The starting design is a nanobody modelled against an MBL fold metallo-hydrolase from Thermoproteota.

Target sequence: MPKYFLRFVLGVLDTNTYLVYDSDSLDAVVIDVGGDPSEVLDWVRRLDLRVHAVLATHGHFDHVLGAGAVRRALGVPLYMHRDDVQVAEETLSWYSRAFGGDVGKLEVDYALAGDCTLRFGSLELHVIHTTGHTPGSVSIYVPDLQALFSGDTLFAGTVGRTDLPGGSERALAESIRKIFRTLPLDTYVHPGHGPSTTLRRELRANPFVEDALAEGAGAQDLEKP

Starting nanobody: EVQLVESGGGLVQAGGSLRLSCAASGFTISNSNAYWYRQAPGKEREWVAAIYSDGSKLYADSVKGRFTISRDNSKNTVYLQMNSLKPEDTAVYYCNVHVNVGFYFKEAYWGQGTQVTVSS

Structure prediction before any mutation:
């Protein structure tokens, strides 16, 4: 199946916004609308795409700033894990105060509860609950692309910070182990920020991955405080 | 901004003890995971011990029972107490700390290392 994606770097934090589509069926989804979606919408029109949904990997403002605009412009539902609905509300409020914008209230149409498979025409998305950066962080695996859209859980060379409200270092480490336990090493990783990578590269060279895997291997030997 | 300075290395006879220190500046270690690594001549760097932000600890099998990692938050310092040292413990020992930075990610910082030499 000829599945593709386009990457757009949007918003004040240079968020990777992804337009994932099938070039034959024209089915599409948008992941992590980080700012003004005008270019994303232009490409939807140019490619005559049938967008089914907007998805947020997590609720931080820089992954949802433009989600409402796409939702309204295309008449499609917004998906987010239920545990991040409040994160989105709180961080969008912070953004409005910090940057002087009024982003309005974000409406989430489908609040996900955990791991699931979503099907949008020819597109199959495996949603993996990968908590730690935020309580409702998910990573979205698209088997036909051999690709994981990891949000802010796993980056090239690093991982998401865990000290913001709702974050958990222990949960992030378990989410990293979950990713490596469940997906092939040849999986491409398309993070919420920065360049793409592979699970194989991160296994070899990411010190945060190395440490998460070492912790898991020695979990019975962990000396608690 | 962030600096890690290891100290406490040296020459010691087999069976002896050393205490390594890693003094941090530019951040508070109580909010970070800290690690000791070592690299022997001609070998790849290997993980030795970890102390996590919640205070839990983990050790490589080769040092378990002989080495103890600890943290003194008032001195912003991580320690590695090395007892019952063996010649195969001879290496440069590195401190590594993971810091939350920017809006979304972590960075890993390394010290310059301290030499430990265990004579038979």
């Amino acid at each position: 199946m000829p599945k593709y994606f386009l990457r757009f770097v949007l918003g004040v934090l240079d968020t990777n916004t992804y337009l994932v589509y099938d070039s034959d069926s024209l089915d599409a989804v948008v992941i992590d609308v980080g700012g003004d979606p005008s270019e994303v919408l232009d490409w939807v029109r140019r490619l005559d795409l049938r967008v089914h949904a907007v998805l947020a990997t997590h609720g931080h403002f820089d992954h949802v700033l433009g989600a409402g605009a796409v939702r309204r412009a295309l008449g499609v539902p917004l998906y987010m894990h239920r545990d991040d609905v409040q994160v989105a509300e709180e961080t969008l409020s912070w953004y409005s105060r910090a940057f002087g914008g009024d982003v309005g209230k974000l409406e989430v149409d489908y609040a996900l509860a955990g791991d699931c498979t979503l099907r949008f025409g020819s597109l199959e998305l495996h949603v993996i609950h990968t908590t730690g950066h935020t309580p409702g962080s998910v990573s979205i695996y698209v088997p036909d692309l051999q690709a994981l859209f990891s949000g802010d859980t796993l980056f090239a060379g690093t991982v998401g910070r865990t000290d913001l409200p709702g974050g958990s270092e222990r949960a992030l480490a378990e989410s990293i182990r979950k990713i490596f336990r469940t997906l092939p090493l040849d999986t491409y990783v398309h993070p919420g920020h920065g360049p793409s990578t592979t699970l194989r590269r991160e296994l070899r060279a990411n010190p945060f991955v190395e440490d998460a895997l070492a912790e898991g291997a020695g979990a019975q030997d962990l000396e608690k405080p | 901004e962030v600096q890690l300075v290891e100290s406490g290395g040296g020459l010691v006879q087999a069976g002896g003890s050393l205490r390594l220190s890693c003094a941090a500046s530019g951040f508070t270690i109580s909010n970070s995971n800290a690690y000791w690594y070592r690299q022997a001549p001609g070998k790849e760097r290997e993980w030795v011990a970890a102390i996590y932000s919640d205070g839990s600890k983990l050790y490589a099998d080769s040092v378990k029972g002989r080495f103890t990692i600890s943290r003194d938050n008032s001195k912003n310092t991580v320690y590695l107490q090395m007892n019952s040292l063996k010649p195969e413990d001879t290496a440069v020992y590195y401190c590594n700390v993971h810091v939350n930075v920017g809006f979304y990610f972590k960075e890993a910082y390394w010290g310059q290392g301290t030499q430990v030499t265990v004579s038979s």

Residues are numbered sequentially along each chain, not by an antibody scheme. All structures and binding changes here come from computer prediction, not laboratory measurement.

The binder's CDR3 runs along the target loop from T158 to D163, pairing backbone to backbone through binder Y104 and K106. Binder Y35, Y37 and H98 hydrogen bond to target D211 on a nearby helix, while binder N33 and S53 bond to target E169. CDR2 also reaches target L222 and E223, near the end of the chain. Each mutant is built on the working design, the best so far, and compared with it.

## Position 98

What happens when H98->Q is made in CDR3?

Prediction: Binding is essentially unchanged, and the starting design stays. Glutamine preserves histidine's hydrogen bond to target D211 and its contact with target F208, though it no longer packs against D211. Binder Y52 also loses contact with target E215. An amide seems able to cover the ring's main roles.

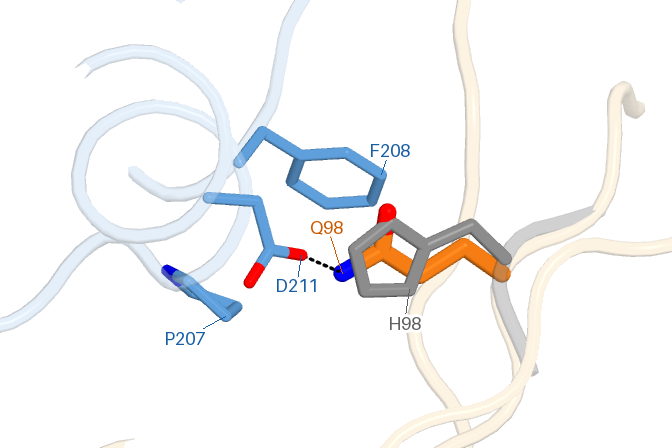
H98->Q beside target P207, F208 and D211, with the old side chain gray, the new one orange and target residues blue. Each close-up shows one of several predicted models, with close polar atoms joined by dashes; the text goes by what most predictions agree on, which may be fewer bonds.

## Position 52

How does Y52->F, which removes a hydroxyl from CDR2, affect binding?

Prediction: The mutant is predicted to bind worse and is set aside. Both rings lie against target E215 and L222, and binder Y35 even gains a hydrogen bond to E215. The hydroxyl may suit these polar surroundings, but the contacts do not explain the loss.

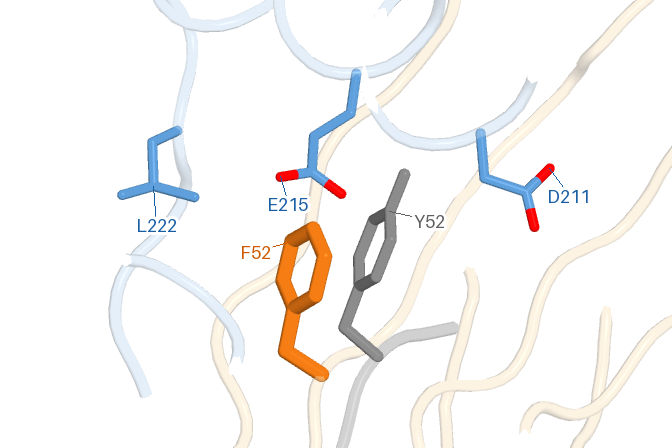
Y52->F with target D211, E215 and L222.

## Position 33

What follows from shortening a CDR1 side chain with N33->A?

Prediction: This is a predicted gain, and A33 enters the working design. Asparagine hydrogen bonds to target E169, and alanine does so through its backbone. Meanwhile, binder Y35 gains packing and a hydrogen bond with target E215, and binder Y52 meets target R170. The smaller residue may let its neighbours settle closer to the target's helices.

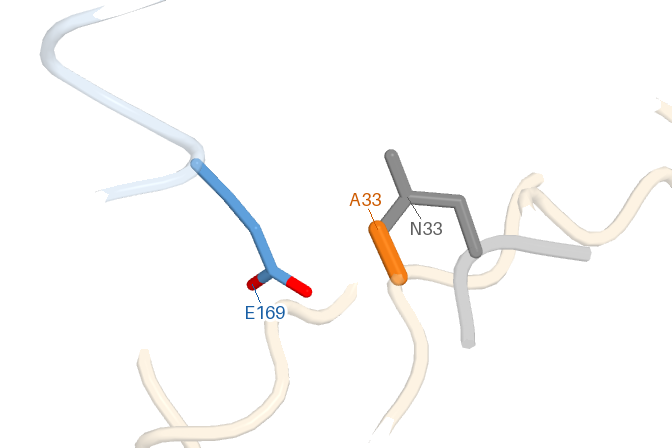
N33->A next to target E169.

## Position 52 with histidine

With A33 in place, what does Y52->H do?

Prediction: Modelled binding holds about level, so tyrosine stays. Histidine retains the packing against target E169 and R170 and the hydrogen bond to target E215, and adds a bond to E169. It gives up packing against target E215 and L222, while binder Y35 loses its bond to E215 and binder S56 and Y59 lose contacts with the target's tail. The gains and losses plausibly cancel.

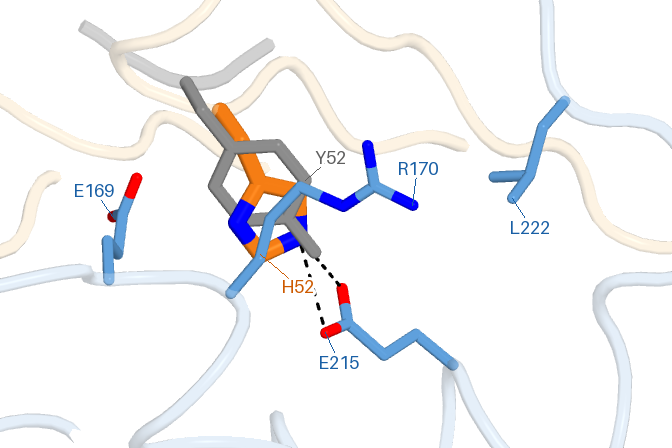
Y52->H among target E169, R170, E215 and L222.

## Positions 56 and 100

How does the binder fare with S56->T in CDR2 and N100->H in CDR3?

Prediction: It is predicted to bind better, and both substitutions carry forward. Threonine keeps serine's hydrogen bond to target R170 but leaves target L222, and binder K57, L58 and Y59 also shed contacts with the tail. Histidine trades asparagine's bond to the backbone of target T162 for packing across R161, T162 and D163. Broader contact with that loop may outweigh the lost tail contacts, but neither substitution can be credited alone.

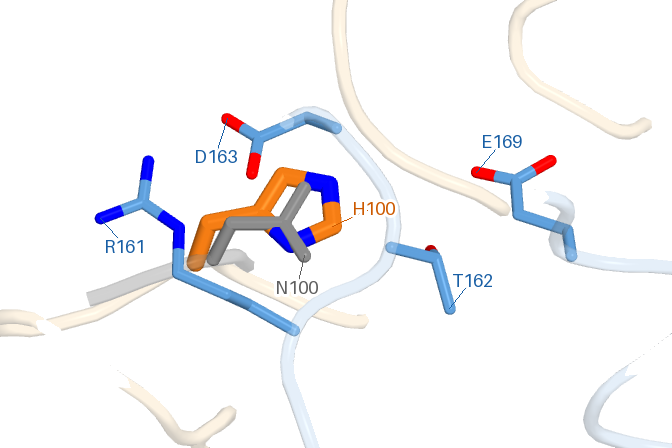
N100->H with target R161, T162, D163 and E169.

## Positions 56 and 58

What is the effect of pairing T56->E with L58->N in CDR2?

Prediction: The pair brings a predicted loss and is dropped. Glutamate might be expected to form a salt bridge with target R170, but it only rests against it, and threonine's hydrogen bond disappears. Asparagine hardly reaches target E215, which leucine packs against. Either weakened contact could be responsible.

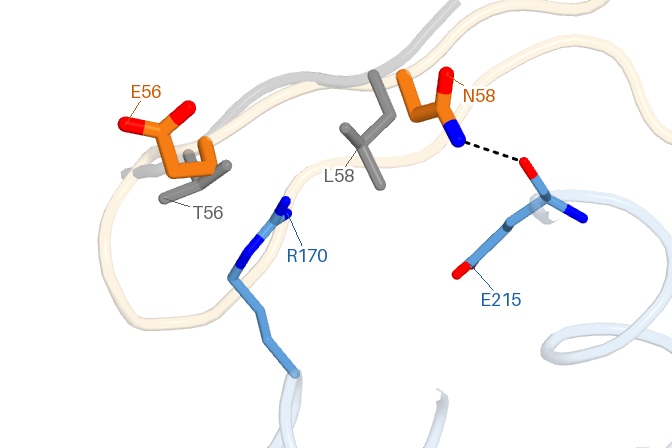
T56->E and L58->N near target R170 and E215.

## Positions 31 and 33

How do N31->G and A33->E act together in CDR1?

Prediction: This mutant is predicted to bind worse, so neither is kept. Binder position 31 only grazes target E169, before and after. A33 also makes little contact with E169 in the current model, whereas glutamate presses a second negative charge against it. Repulsion is a likely cause, although added flexibility from glycine cannot be excluded.

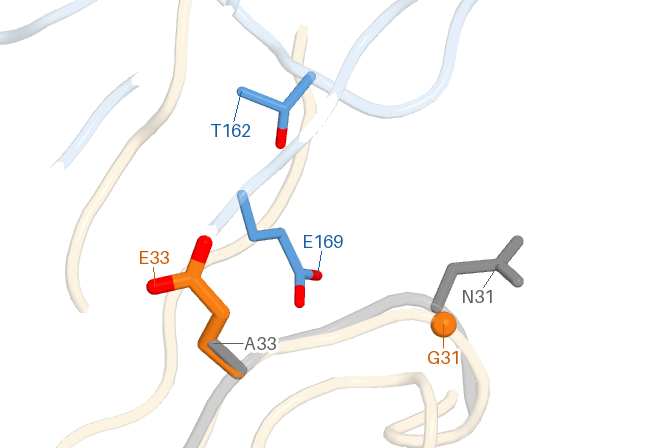
N31->G and A33->E with target T162 and E169.

## Positions 53 and 98

What comes of combining S53->N in CDR2 with H98->W in CDR3?

Prediction: The result is a large predicted loss, and the working design stands. Asparagine forfeits both of serine's hydrogen bonds to target E169. Tryptophan still bonds to target D211 and touches target F208, but packs against P207 in place of D211, and binder A108 loses its contact with F208. New contacts with E169, including a salt bridge from binder K106, do not compensate. Lost bonds and crowding may both contribute.

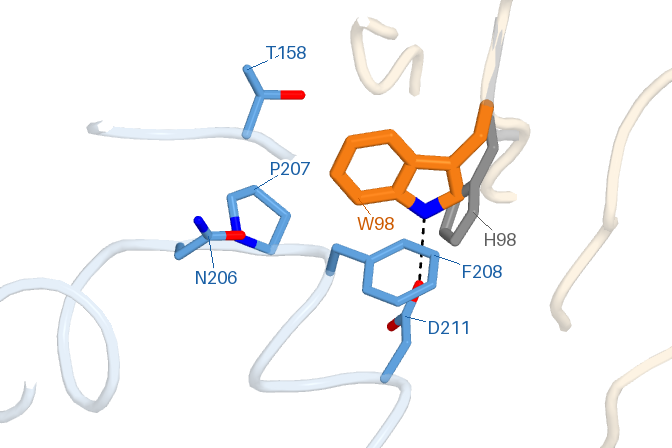
H98->W with target T158, N206, P207, F208 and D211.

## Positions 103 and 108

How does CDR3 respond to F103->P together with A108->W?

Prediction: Binding is predicted to worsen, and both are discarded. Proline still touches target L13, and tryptophan meets target P207 and F208 as alanine does, so the contact partners offer no explanation. Proline could strain the loop, or tryptophan could be too bulky for its site.

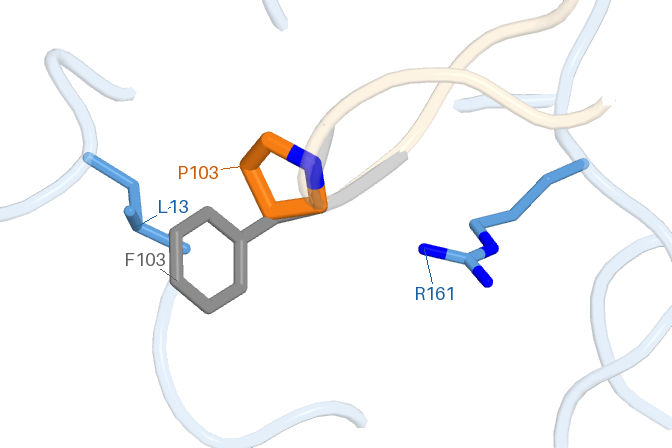
F103->P beside target L13 and R161.

## Position 104

What does a positive charge, introduced by Y104->R, do in CDR3?

Prediction: It gives a predicted loss, and tyrosine remains. Arginine keeps the packing against target F155 and H193 and the backbone bond with target R161. It even adds a hydrogen bond to H193, which binder F105 now touches too. These contacts do not account for the result, though a flat, rigid ring may fit the two target rings better than a flexible, charged chain.

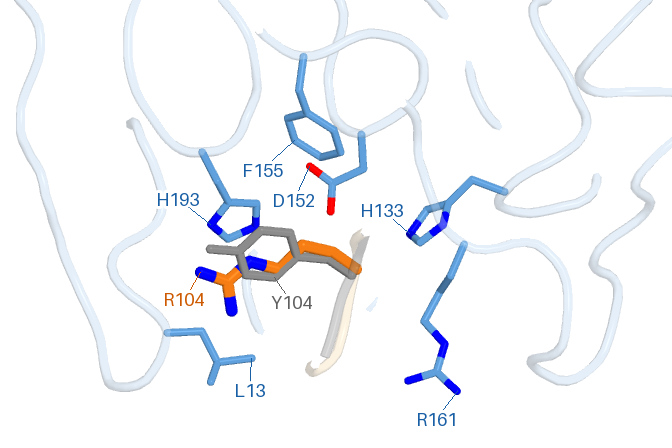
Y104->R among target H133, D152, F155, R161 and H193.

## Position 104 with leucine

How does the nonpolar substitution Y104->L compare with tyrosine?

Prediction: The leucine mutant is predicted to bind worse and is not retained. The backbone bond to target R161 and the contact with target H193 survive, and binder F105 again reaches H193, but leucine misses target F155. Together with the arginine result, this suggests that the site prefers tyrosine's aromatic shape.

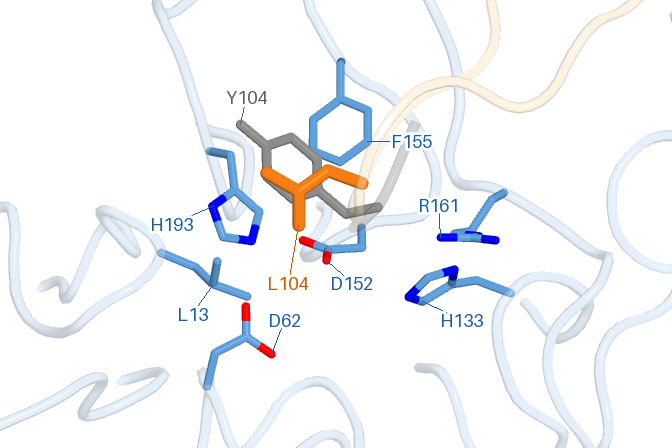
Y104->L among target H133, D152, F155, R161 and H193.

## Position 53

What changes when S53->F puts a ring in CDR2?

Prediction: There is a predicted loss, so serine stays. Phenylalanine keeps the backbone hydrogen bond to target E169 and gains contact with target D163, but it cannot replace the bond from serine's hydroxyl to E169. A small donor appears to suit this acidic spot better than added nonpolar surface.

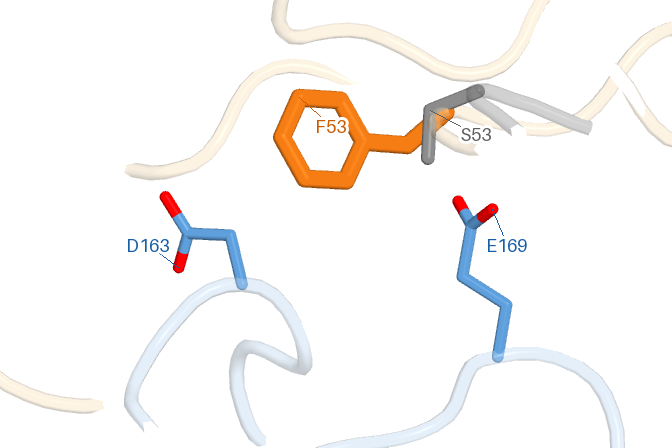
S53->F with target D163 and E169.

## Position 98 revisited

What does H98->Q do now that the binder carries A33, T56 and H100?

Prediction: This time it yields a predicted gain, and Q98 joins the working design. As before, glutamine keeps the hydrogen bond to target D211 and the contact with target F208 while giving up packing against D211. The local contacts therefore do not explain the different outcome. The intervening substitutions may alter the fit subtly, so a neutral change can be worth retesting in a new background.

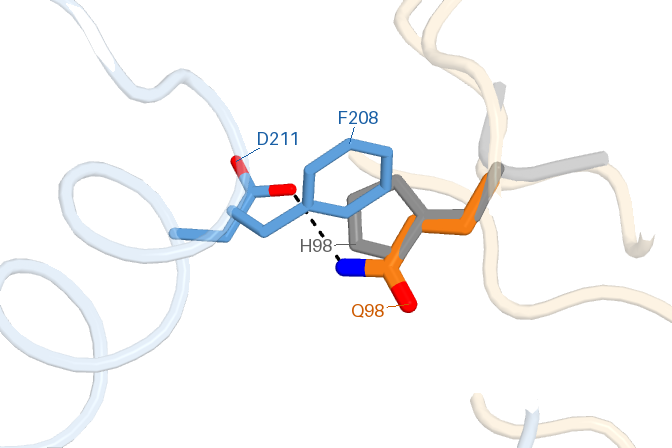
H98->Q beside target F208 and D211.

## Position 105

What is the result of F105->T in CDR3?

Prediction: There is no clear change in predicted binding, and phenylalanine is kept. The ring lies against target F155 and T158. Threonine still touches F155, and hydrogen bonds to T158 and to the backbone of target V159. The new polar bonds seem to make up for the smaller packing surface.

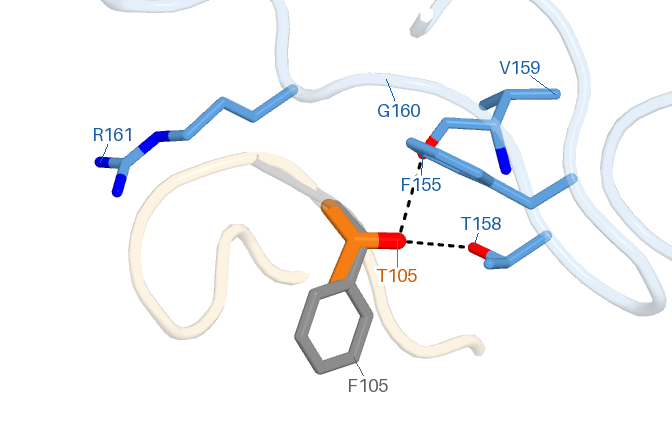
F105->T with target F155, T158, V159, G160 and R161.

## Position 106

How does K106->Y in CDR3 affect the complex?

Prediction: The mutant is predicted to bind far worse, and lysine stays. Lysine lies along target V159 through T162 and against target F208, with backbone hydrogen bonds to target T158 and V159 and a further bond to T162. With tyrosine, the binder cannot be placed reliably, so its contacts are unknown. A wide, rigid ring probably cannot follow the path of the slender lysine chain.

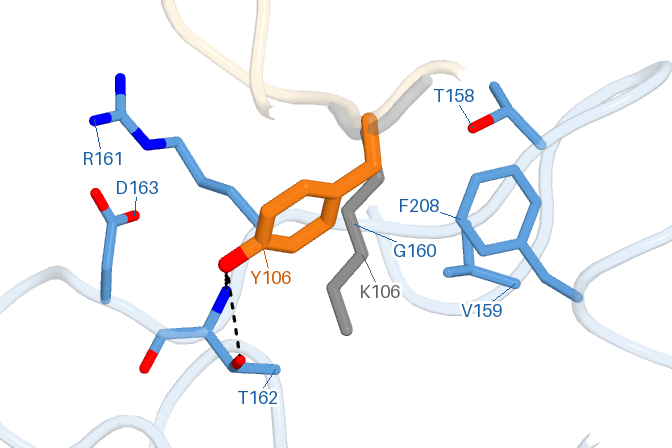
K106->Y with target F208 and the loop from T158 to D163.

## Position 52 with leucine

What happens when Y52->L makes this CDR2 side chain aliphatic?

Prediction: A predicted loss follows, and tyrosine is retained. Tyrosine packs against target E169, R170 and E215 and hydrogen bonds to E215, whereas leucine only brushes them. New contacts from binder W47 to target G218 and from binder L58 to target A219 do not offset this. Since histidine is tolerated and phenylalanine, in the starting design, is not, the position seems to favor a ring that can also hydrogen bond.

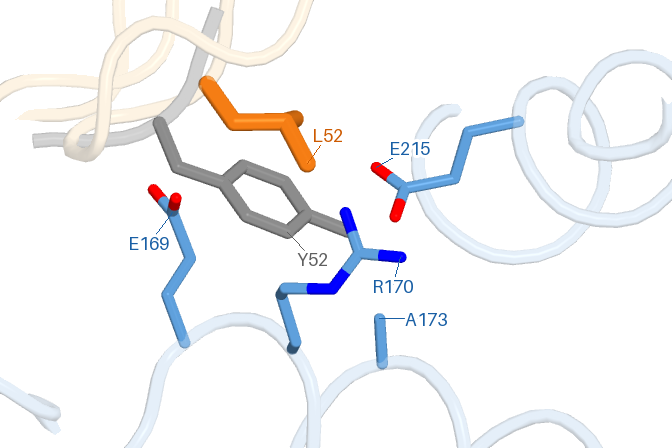
Y52->L with target E169, R170, A173 and E215.

## What the target wants from a binder

The best design carries N33->A, S56->T, H98->Q and N100->H. It is predicted to bind far better than the starting design, and its interface is modelled with confidence.

Final nanobody: EVQLVESGGGLVQAGGSLRLSCAASGFTISNSAAYWYRQAPGKEREWVAAIYSDGTKLYADSVKGRFTISRDNSKNTVYLQMNSLKPEDTAVYYCNVQVHVGFYFKEAYWGQGTQVTVSS

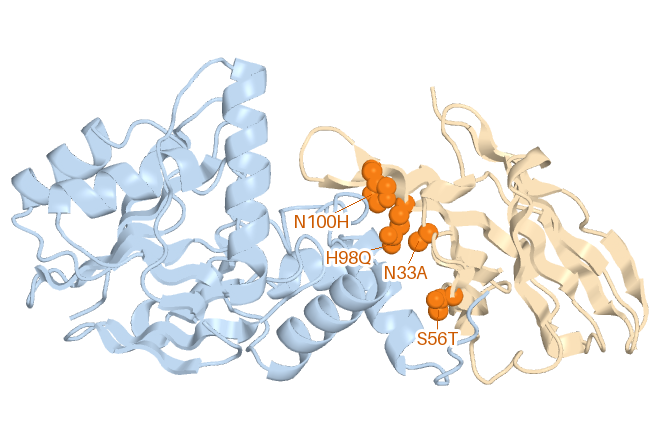
The final complex, with the target pale blue, the binder pale orange and the side chains that differ from the start as orange spheres.

The predictions favor a CDR3 that pairs its backbone with the target loop from T158 to D163. Within it, they favor lysine at 106 along that loop and tyrosine at 104 against target F155 and H193, while position 105 accepts either phenylalanine's packing or threonine's hydrogen bonds. Glutamine at binder 98 suits target F208 and D211.

Around target E169, R170 and E215, the preferred binder residues are a small, uncharged one at 33, a polar ring at 52 and a small hydrogen bond donor at 53. Binder T56, bonded to R170, and H100, against the target loop, are supported as a pair. Contacts with target L222 and E223 appear dispensable.

The predictions argue most directly against tyrosine at binder 106, arginine or leucine at 104, and nonpolar replacements at 52 or 53. With less certainty, because these come from paired substitutions, they also discourage glutamate at 33 or 56, asparagine at 53 or 58, proline at 103 and tryptophan at 98 or 108.